# Shaping a nanobody against a DUF1828 domain

The binder covers a surface where a β-strand and its adjoining loop lie beside a helical face. The strand offers backbone hydrogen bonds, while the helices present nonpolar side chains flanked by charged ones. This surface belongs to a DUF1828 domain-containing protein from Anaerobutyricum hallii, and the binder is a 113-residue nanobody. All structures here are modelled, so every effect on binding is a prediction, not a measurement.

Target: MRLEGETVLFTDDGYTLNPLYMTGLQLAPAQKKALDSILRQYGVTLNGNALETKSSIETFAQRKHLFLQAIMRVDAFLSDVCLMT

Starting nanobody: QVQLQESGGGLVQPGGSLRLSCAASGTKSSSDDVGWYRQAPGKERELVASIEDYRLNLYAESVEGRFTISRDNVKNTLYLQMNSLKPEDTAMYYCRDEDSDSWGQGTQVTVSS

A model of the two together, with the target as the first chain:
Amino acid sequence: MRLEGETVLFTDDGYTLNPLYMTGLQLAPAQKKALDSILRQYGVTLNGNALETKSSIETFAQRKHLFLQAIMRVDAFLSDVCLMT
Amino acid sequence: QVQLQESGGGLVQPGGSLRLSCAASGTKSSSDDVGWYRQAPGKERELVASIEDYRLNLYAESVEGRFTISRDNVKNTLYLQMNSLKPEDTAMYYCRDEDSDSWGQGTQVTVSS
């Protein structure tokens, strides 16, 4: 099976940010900027409430690792947001 | 050791939707790597979507934004929601348990006007 040059999409399908919406919390503008800064550090983008990153087959393992790290970092961020309320 | 049974395929018009199911039974290890593949006649089998880890799903570029993979661990069932179907999505769709390297029998999806 040949996959040279193909791109795949890693996504959490919104699972990381869904709990924020279920608690009714809203991010203040500064918190939104902080979230955006975290995501940029890991090359992750938002599509609605979904965290996403694209990868080639050659970069698959590296992008998977970075994406999982980003999820953990966002989880910590969300925990801090909830504790401040 | 794991038995996989796909269902939900059929004939649908372009732009339509289908939801595929893959029921798993038998002796299953604790693997979380499950996925959907497809094969059109005369083509190689290709990855469509997979669950790679906790909160980590993978999609082929050709289906991103149109297909969604999900799993119900209570029912031990894997799903593929296919929206905005195109003629090029026509293929036999298979589910696979990566840990046991087990395949289902396949379910045919045909997108034709």

Numbering runs sequentially along each chain and follows no antibody scheme. Replacements are always in the binder, and target residues are identified as such. Each design is made from, and compared with, the best so far, called the parent.

At the outset, CDR2 supplies most of the contacts. Binder N57 and Y59, along with framework E61, pair their backbones with target T11, L9 and T7, respectively.

## 1. R55K/L58W

In CDR2, R55 lies against target Y15 and I71, hydrogen-bonds to target T16 and forms a salt bridge with target D75. L58 touches target V8, F10 and F60.

The design scores far below the parent, and no reliable complex emerges. Lysine keeps the charge but has fewer hydrogen-bond donors, and tryptophan may be too bulky. Either could be responsible.

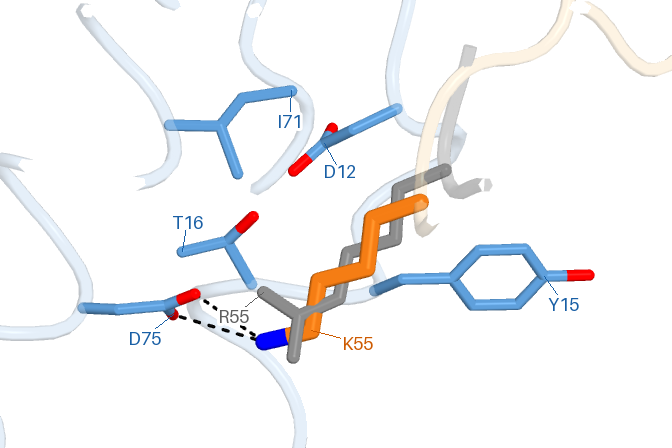
R55K near target Y15, T16, I71 and D75, with the old side chain gray, the new one orange and target residues blue. The close-ups each come from a single predicted structure, whose polar contacts are dashed; some don't hold up in repeat predictions, and the text doesn't count them.

## 2. L56M/N57K

L56 sits among target F10, K64, F67 and L68. Its CDR2 neighbor N57 pairs with the backbone of target T11 and hydrogen-bonds to target D13.

The replacements are predicted to be tolerated, with no real change, and the parent stays. M56 keeps leucine's partners, and K57 adds a salt bridge to target D13. Losses may offset that gain: R55 leaves target T16 and I71, and Y59 loses a hydrogen bond to target D13.

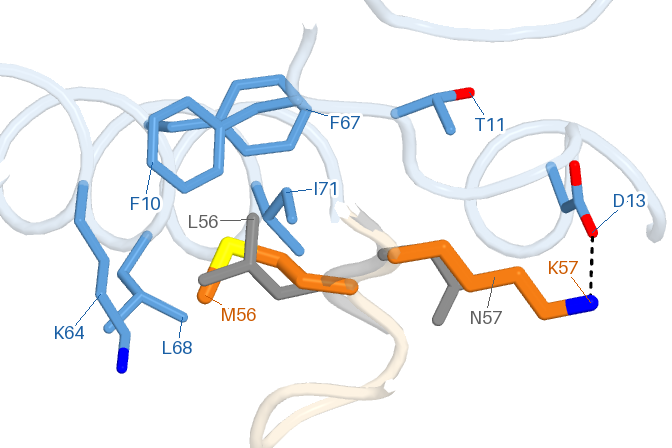
L56M/N57K with target F10, T11, D13, K64, F67 and L68.

## 3. E52N/R55N/L56I

Binder E52, also in CDR2, forms a salt bridge with target K64. R55 reaches target Y15 and D75, and L56 occupies the nonpolar patch around target F10 and F67.

Predicted binding is much weaker. The binder cannot be placed with confidence, so any explanation is tentative. Two salt-bridging groups disappear at once, and isoleucine branches closer to the backbone than leucine does.

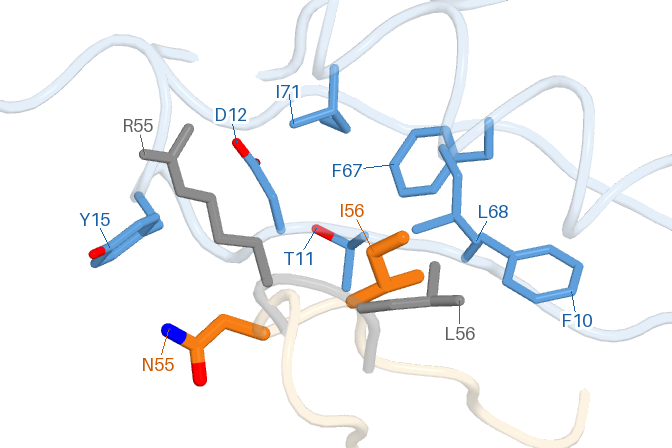
L56I and R55N beside target F10, Y15, F67, L68 and I71.

## 4. L56A/Y59W

L56 contacts target F10, K64, F67 and L68. Y59 pairs with the backbone of target L9, rests against target L9, T11 and D13, and hydrogen-bonds to the last of these.

This design is far inferior by the score and yields no trustworthy binding mode. Alanine probably leaves the nonpolar patch underfilled, though the larger ring at 59 may also interfere.

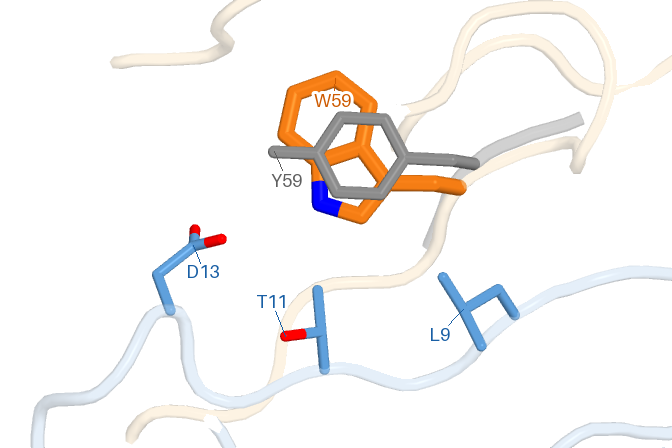
Y59W alongside target L9, T11 and D13.

## 5. E52D/N57Y/L58E

Binder E52 bridges to target K64, N57 hydrogen-bonds to target D13, and L58 covers target V8, F10 and F60.

Predicted affinity decreases sharply, and the model settles on no dependable arrangement. Burying a carboxylate against two phenylalanines would be costly, which makes L58E a plausible cause, but the other replacements cannot be excluded.

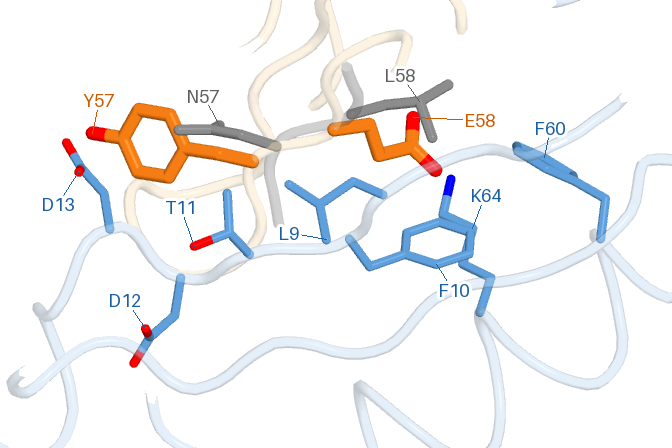
L58E and N57Y near target F10, T11, D13 and F60.

## 6. L56M/L58A

Both leucines touch target F10. L56 also meets target K64, F67 and L68, while L58 meets target V8 and F60.

The design scores above the parent and takes its place. M56 retains all of leucine's partners, and A58 keeps target F10 and F60 while releasing target V8. Binder E52 now lies against target F60 and K64, although R55 loses target I71 and Y59 loses its hydrogen bond to target D13. A smaller residue at 58 may let the loop settle differently, but the effect of alanine is not isolated.

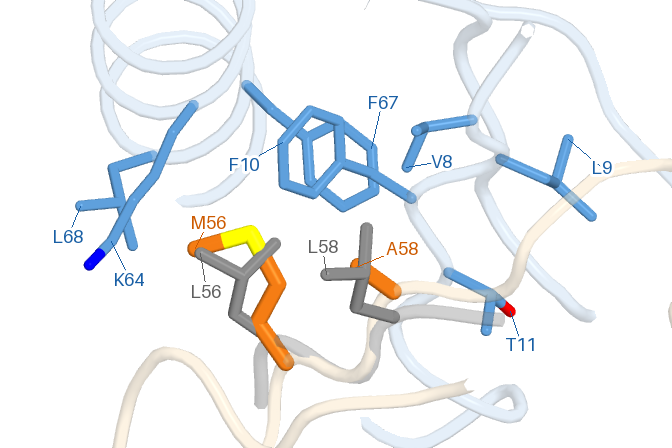
L56M/L58A with target V8, F10, K64, F67 and L68.

## 7. E52W/R96L

Binder E52 rests against target F60 and K64 and holds the latter through a salt bridge and a hydrogen bond. R96, in CDR3, makes no lasting contact with the target.

The pair is predicted to be severely damaging, leaving no credible complex. Tryptophan may crowd the space beside target K64, and R96L could disturb the nanobody's own structure.

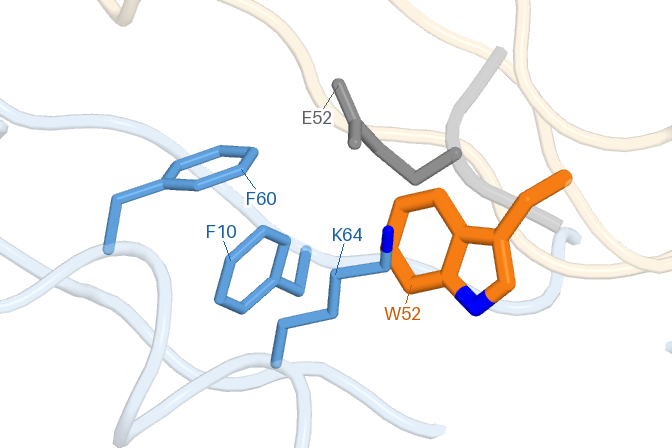
E52W near target F10, F60 and K64.

## 8. R55L/N57S/Y59W

In this parent, R55 leans on target Y15, N57 hydrogen-bonds to target D13, and Y59 touches target T11.

Predicted binding is far weaker. The backbone pairing at 57 and 59 survives, but all three side-chain contacts are lost, and L55 meets target L68 instead. Backbone pairing alone appears insufficient to sustain the interface.

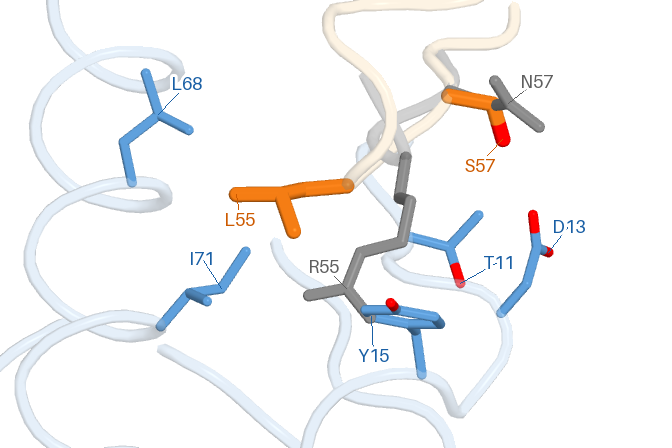
R55L and N57S with target T11, D13, Y15 and L68.

## 9. S50T/Y59K

S50, in CDR2, has no persistent partner on the target. Y59 pairs with the backbone of target L9 and touches target T11.

The design scores level with the parent, which is retained. T50 remains out of contact, K59 keeps only the backbone bond, and framework E44 gains a contact with target E4. The tyrosine ring seems dispensable in this setting.

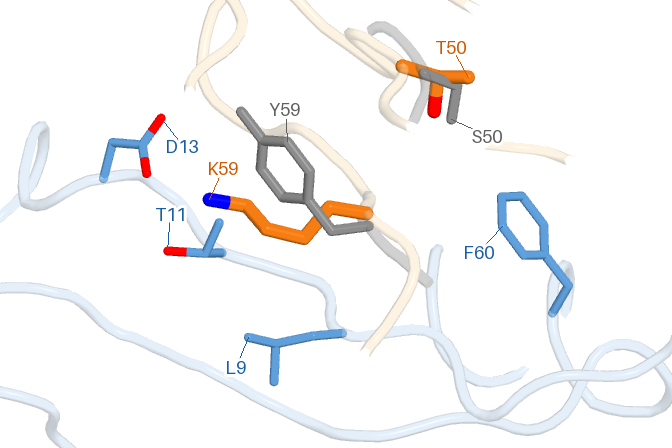
Y59K and S50T with target L9, T11, D13 and F60.

## 10. D53Y/A58Y

D53, in CDR2, only grazes target L68, whereas A58 sits against target F10 and F60.

Predicted affinity decreases steeply, and the binder finds no convincing position. As in design 1, a large aromatic residue at 58 may lack room, though D53Y could contribute.

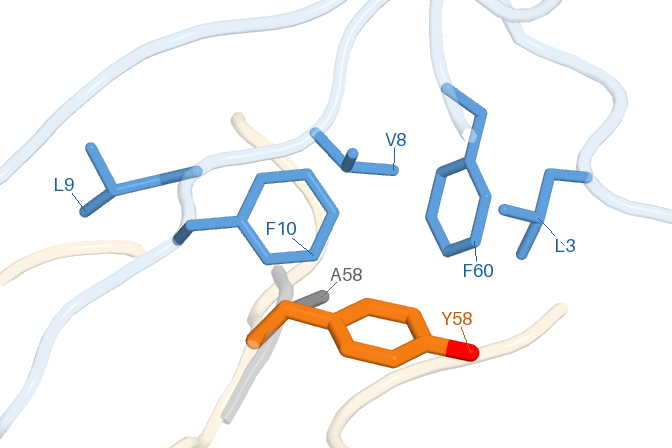
A58Y among target V8, L9, F10 and F60.

## 11. N57L/Y59N

Both residues pair with the target backbone. The side chain of N57 also hydrogen-bonds to target D13, and that of Y59 touches target T11.

The result is inferior by the score. Both backbone bonds persist and L57 touches target T11, but leucine cannot hydrogen-bond to target D13. Framework E64 also loses target L9. These losses may outweigh the gains elsewhere, which include M56 reaching target I71 and a salt bridge from binder D33 to target K64.

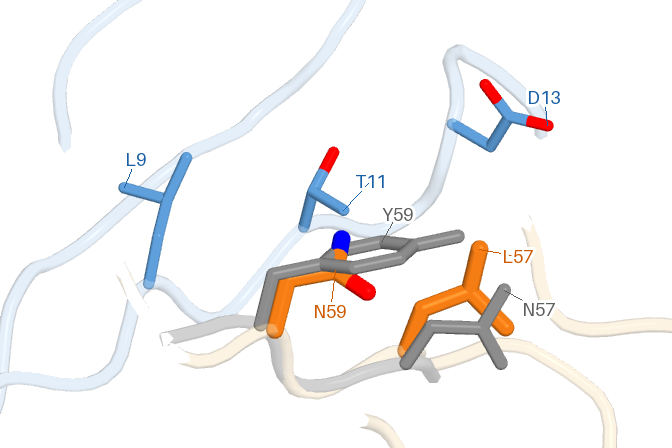
N57L/Y59N along target L9, T11 and D13.

## 12. R55Y/M56S

R55 contacts target Y15, and M56 spans target F10, K64, F67 and L68.

This design scores well below the parent, by a wide margin. Y55 still meets target Y15, but S56 keeps only target F67. New contacts from binder D33 to target K64 and binder E52 to target F10 do not compensate. A small polar residue probably fills the patch poorly, and losing the charge at 55 may add to the cost.

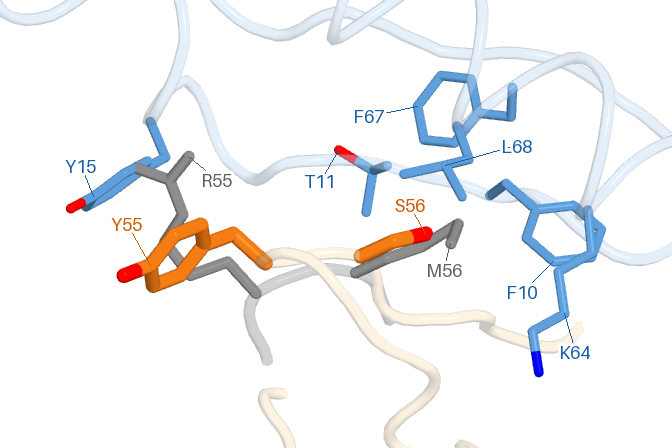
M56S and R55Y with target F10, Y15, K64, F67 and L68.

## 13. D33N/S50I/D53Y

D33, in CDR1, brushes target K64, and D53 brushes target L68. S50 has no regular contact.

The replacements are predicted to be damaging. None of the new side chains engages the target consistently, so the contacts explain little. Removing negative charge near target K64 is one possible cause.

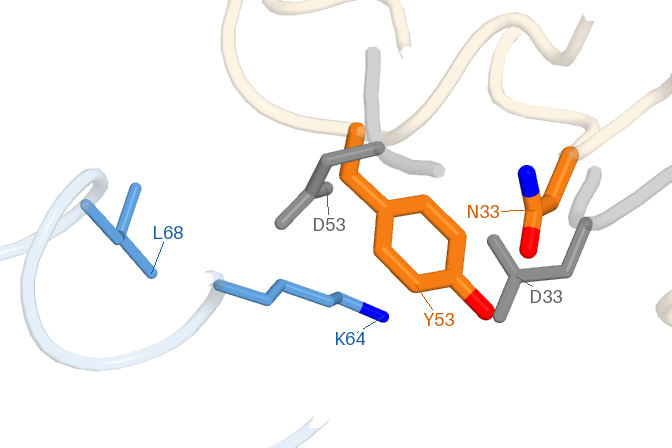
D53Y and D33N near target K64 and L68.

## 14. E52I/N57K

Binder E52 touches target F60 and forms a salt bridge with target K64. N57 pairs with target T11 and hydrogen-bonds to target D13.

Predicted affinity increases, and this design becomes the parent. I52 trades the salt bridge for nonpolar contact with target F10 and K64, while framework L47 gains target F60. K57 keeps the backbone bond and forms a salt bridge with target D13. Closer nonpolar packing and charge pairing may both help. N57K gave no net gain in design 2, so its value may depend on its neighbors.

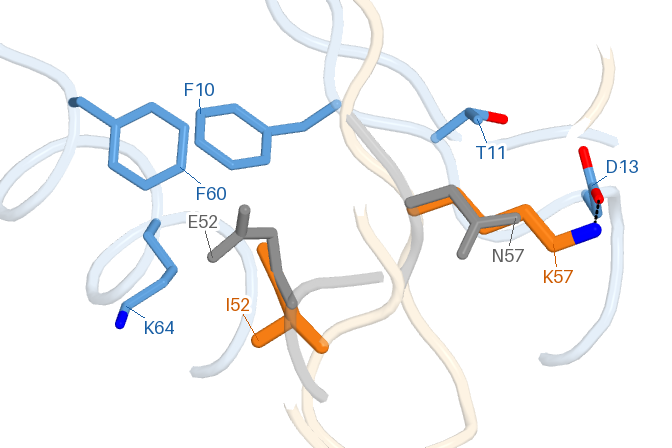
N57K and E52I with target F10, T11, D13, F60 and K64.

## 15. D33E/D53G/Y54A

D33 now has no stable contact with the target. In CDR2, D53 skims target L68 and Y54 lies against target Y15.

The design is superior by the score, and all three replacements carry forward. E33 forms a salt bridge with target K64, restoring the charge pairing given up with E52I, presumably because glutamate reaches farther than aspartate. G53 and A54 make no lasting contacts, but R55 regains its hydrogen bond to target T16. Trimming its neighbors may help the arginine settle, although the contributions cannot be separated.

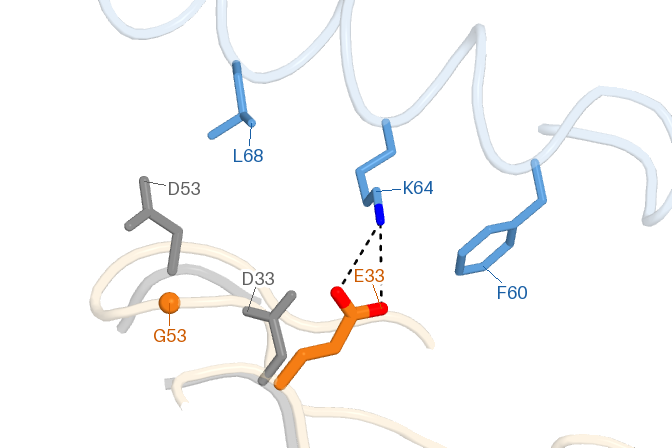
D33E and D53G near target F60, K64 and L68.

## 16. R55L/K57E/A58V

R55 touches target Y15, hydrogen-bonds to target T16 and bridges to target D75. K57 bridges to target D13, and A58 contacts target F10 and F60.

Predicted binding is much weaker. L55 makes only glancing contacts, and E57 places a negative charge beside target D13. V58 adds target V8, while M56 loses target K64. Two lost salt bridges and a new repulsion are the likeliest explanation, so this says little about valine itself.

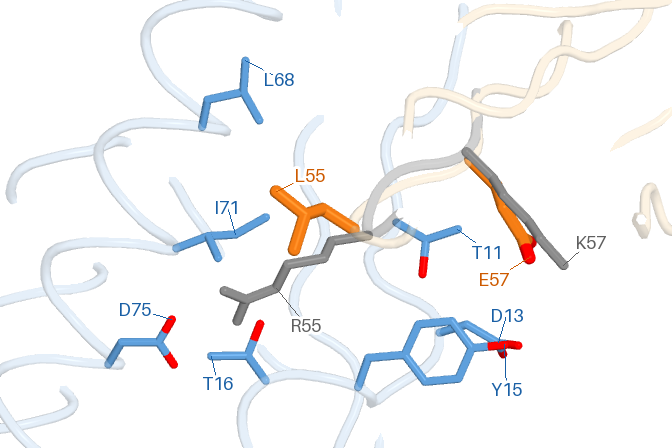
R55L and K57E with target D13, Y15, T16 and D75.

## 17. I52W/M56V

I52 contacts target F10 and K64. M56 shares these partners and also reaches target F67, L68 and I71.

The design scores below the parent. W52 touches only target L68, and V56 keeps only target F67 and L68. Both positions lose target F10 and K64, suggesting that shape and reach matter as well as nonpolar character.

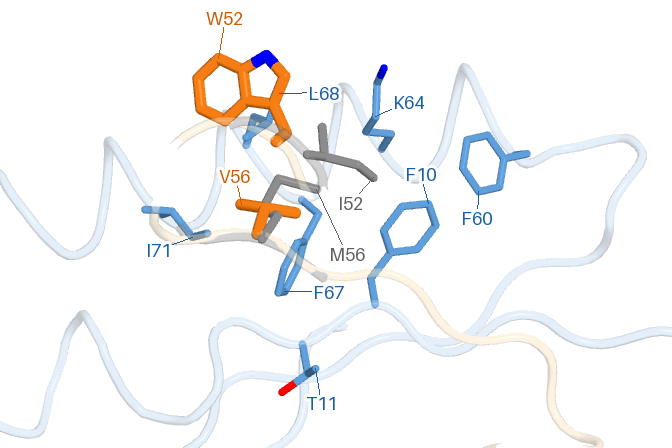
M56V and I52W among target F10, K64, F67 and L68.

## 18. R55T/M56L

R55 engages target Y15, T16 and D75, while M56 extends from target F10 across to target I71.

Predicted affinity decreases. T55 keeps target Y15 but loses both polar interactions. L56 lets go of target K64 and I71, and I52 loses target F10. Leucine served at 56 in the starting design, so the missing arginine may matter more, though both changes could contribute.

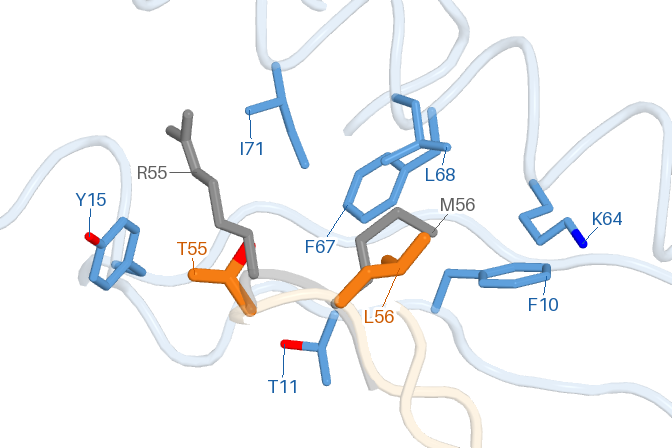
M56L and R55T with target F10, Y15, K64, F67 and I71.

## What the predictions favor at this surface

The best overall is design 15, which carries D33E/E52I/D53G/Y54A/L56M/N57K/L58A. It scores far above the starting nanobody, and its interface is modelled with confidence.

Final nanobody: QVQLQESGGGLVQPGGSLRLSCAASGTKSSSDEVGWYRQAPGKERELVASIIGARMKAYAESVEGRFTISRDNVKNTLYLQMNSLKPEDTAMYYCRDEDSDSWGQGTQVTVSS

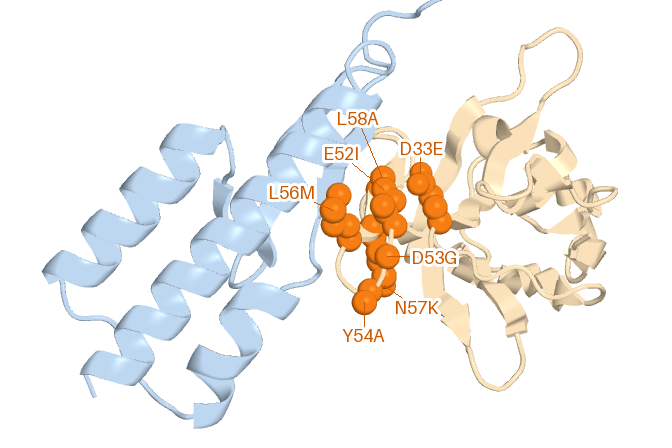
The final complex, with the target pale blue, the binder pale orange and side chains that differ from the start as orange spheres.

The predictions favor a CDR2 that pairs with the target's strand and fills the nonpolar patch beside it. Binder positions 57, 59 and 61 supply the backbone bonds, and either tyrosine or lysine appears acceptable at 59. Methionine at 56 spans target F10, K64, F67, L68 and I71, supported by isoleucine at 52 and a small alanine at 58.

Around this core, the models favor complementary charges: arginine at 55 for target D75 and T16, lysine at 57 for target D13, and glutamate at 33 for target K64. Positions 53 and 54 can be small.

Because replacements came in groups, the cautions are inferences. Every design that replaces R55 scores lower, even with lysine. The predictions also argue against short or β-branched residues at 56, tryptophan at 52 or 59, large aromatic or acidic residues at 58, and a negative charge at 57 facing target D13.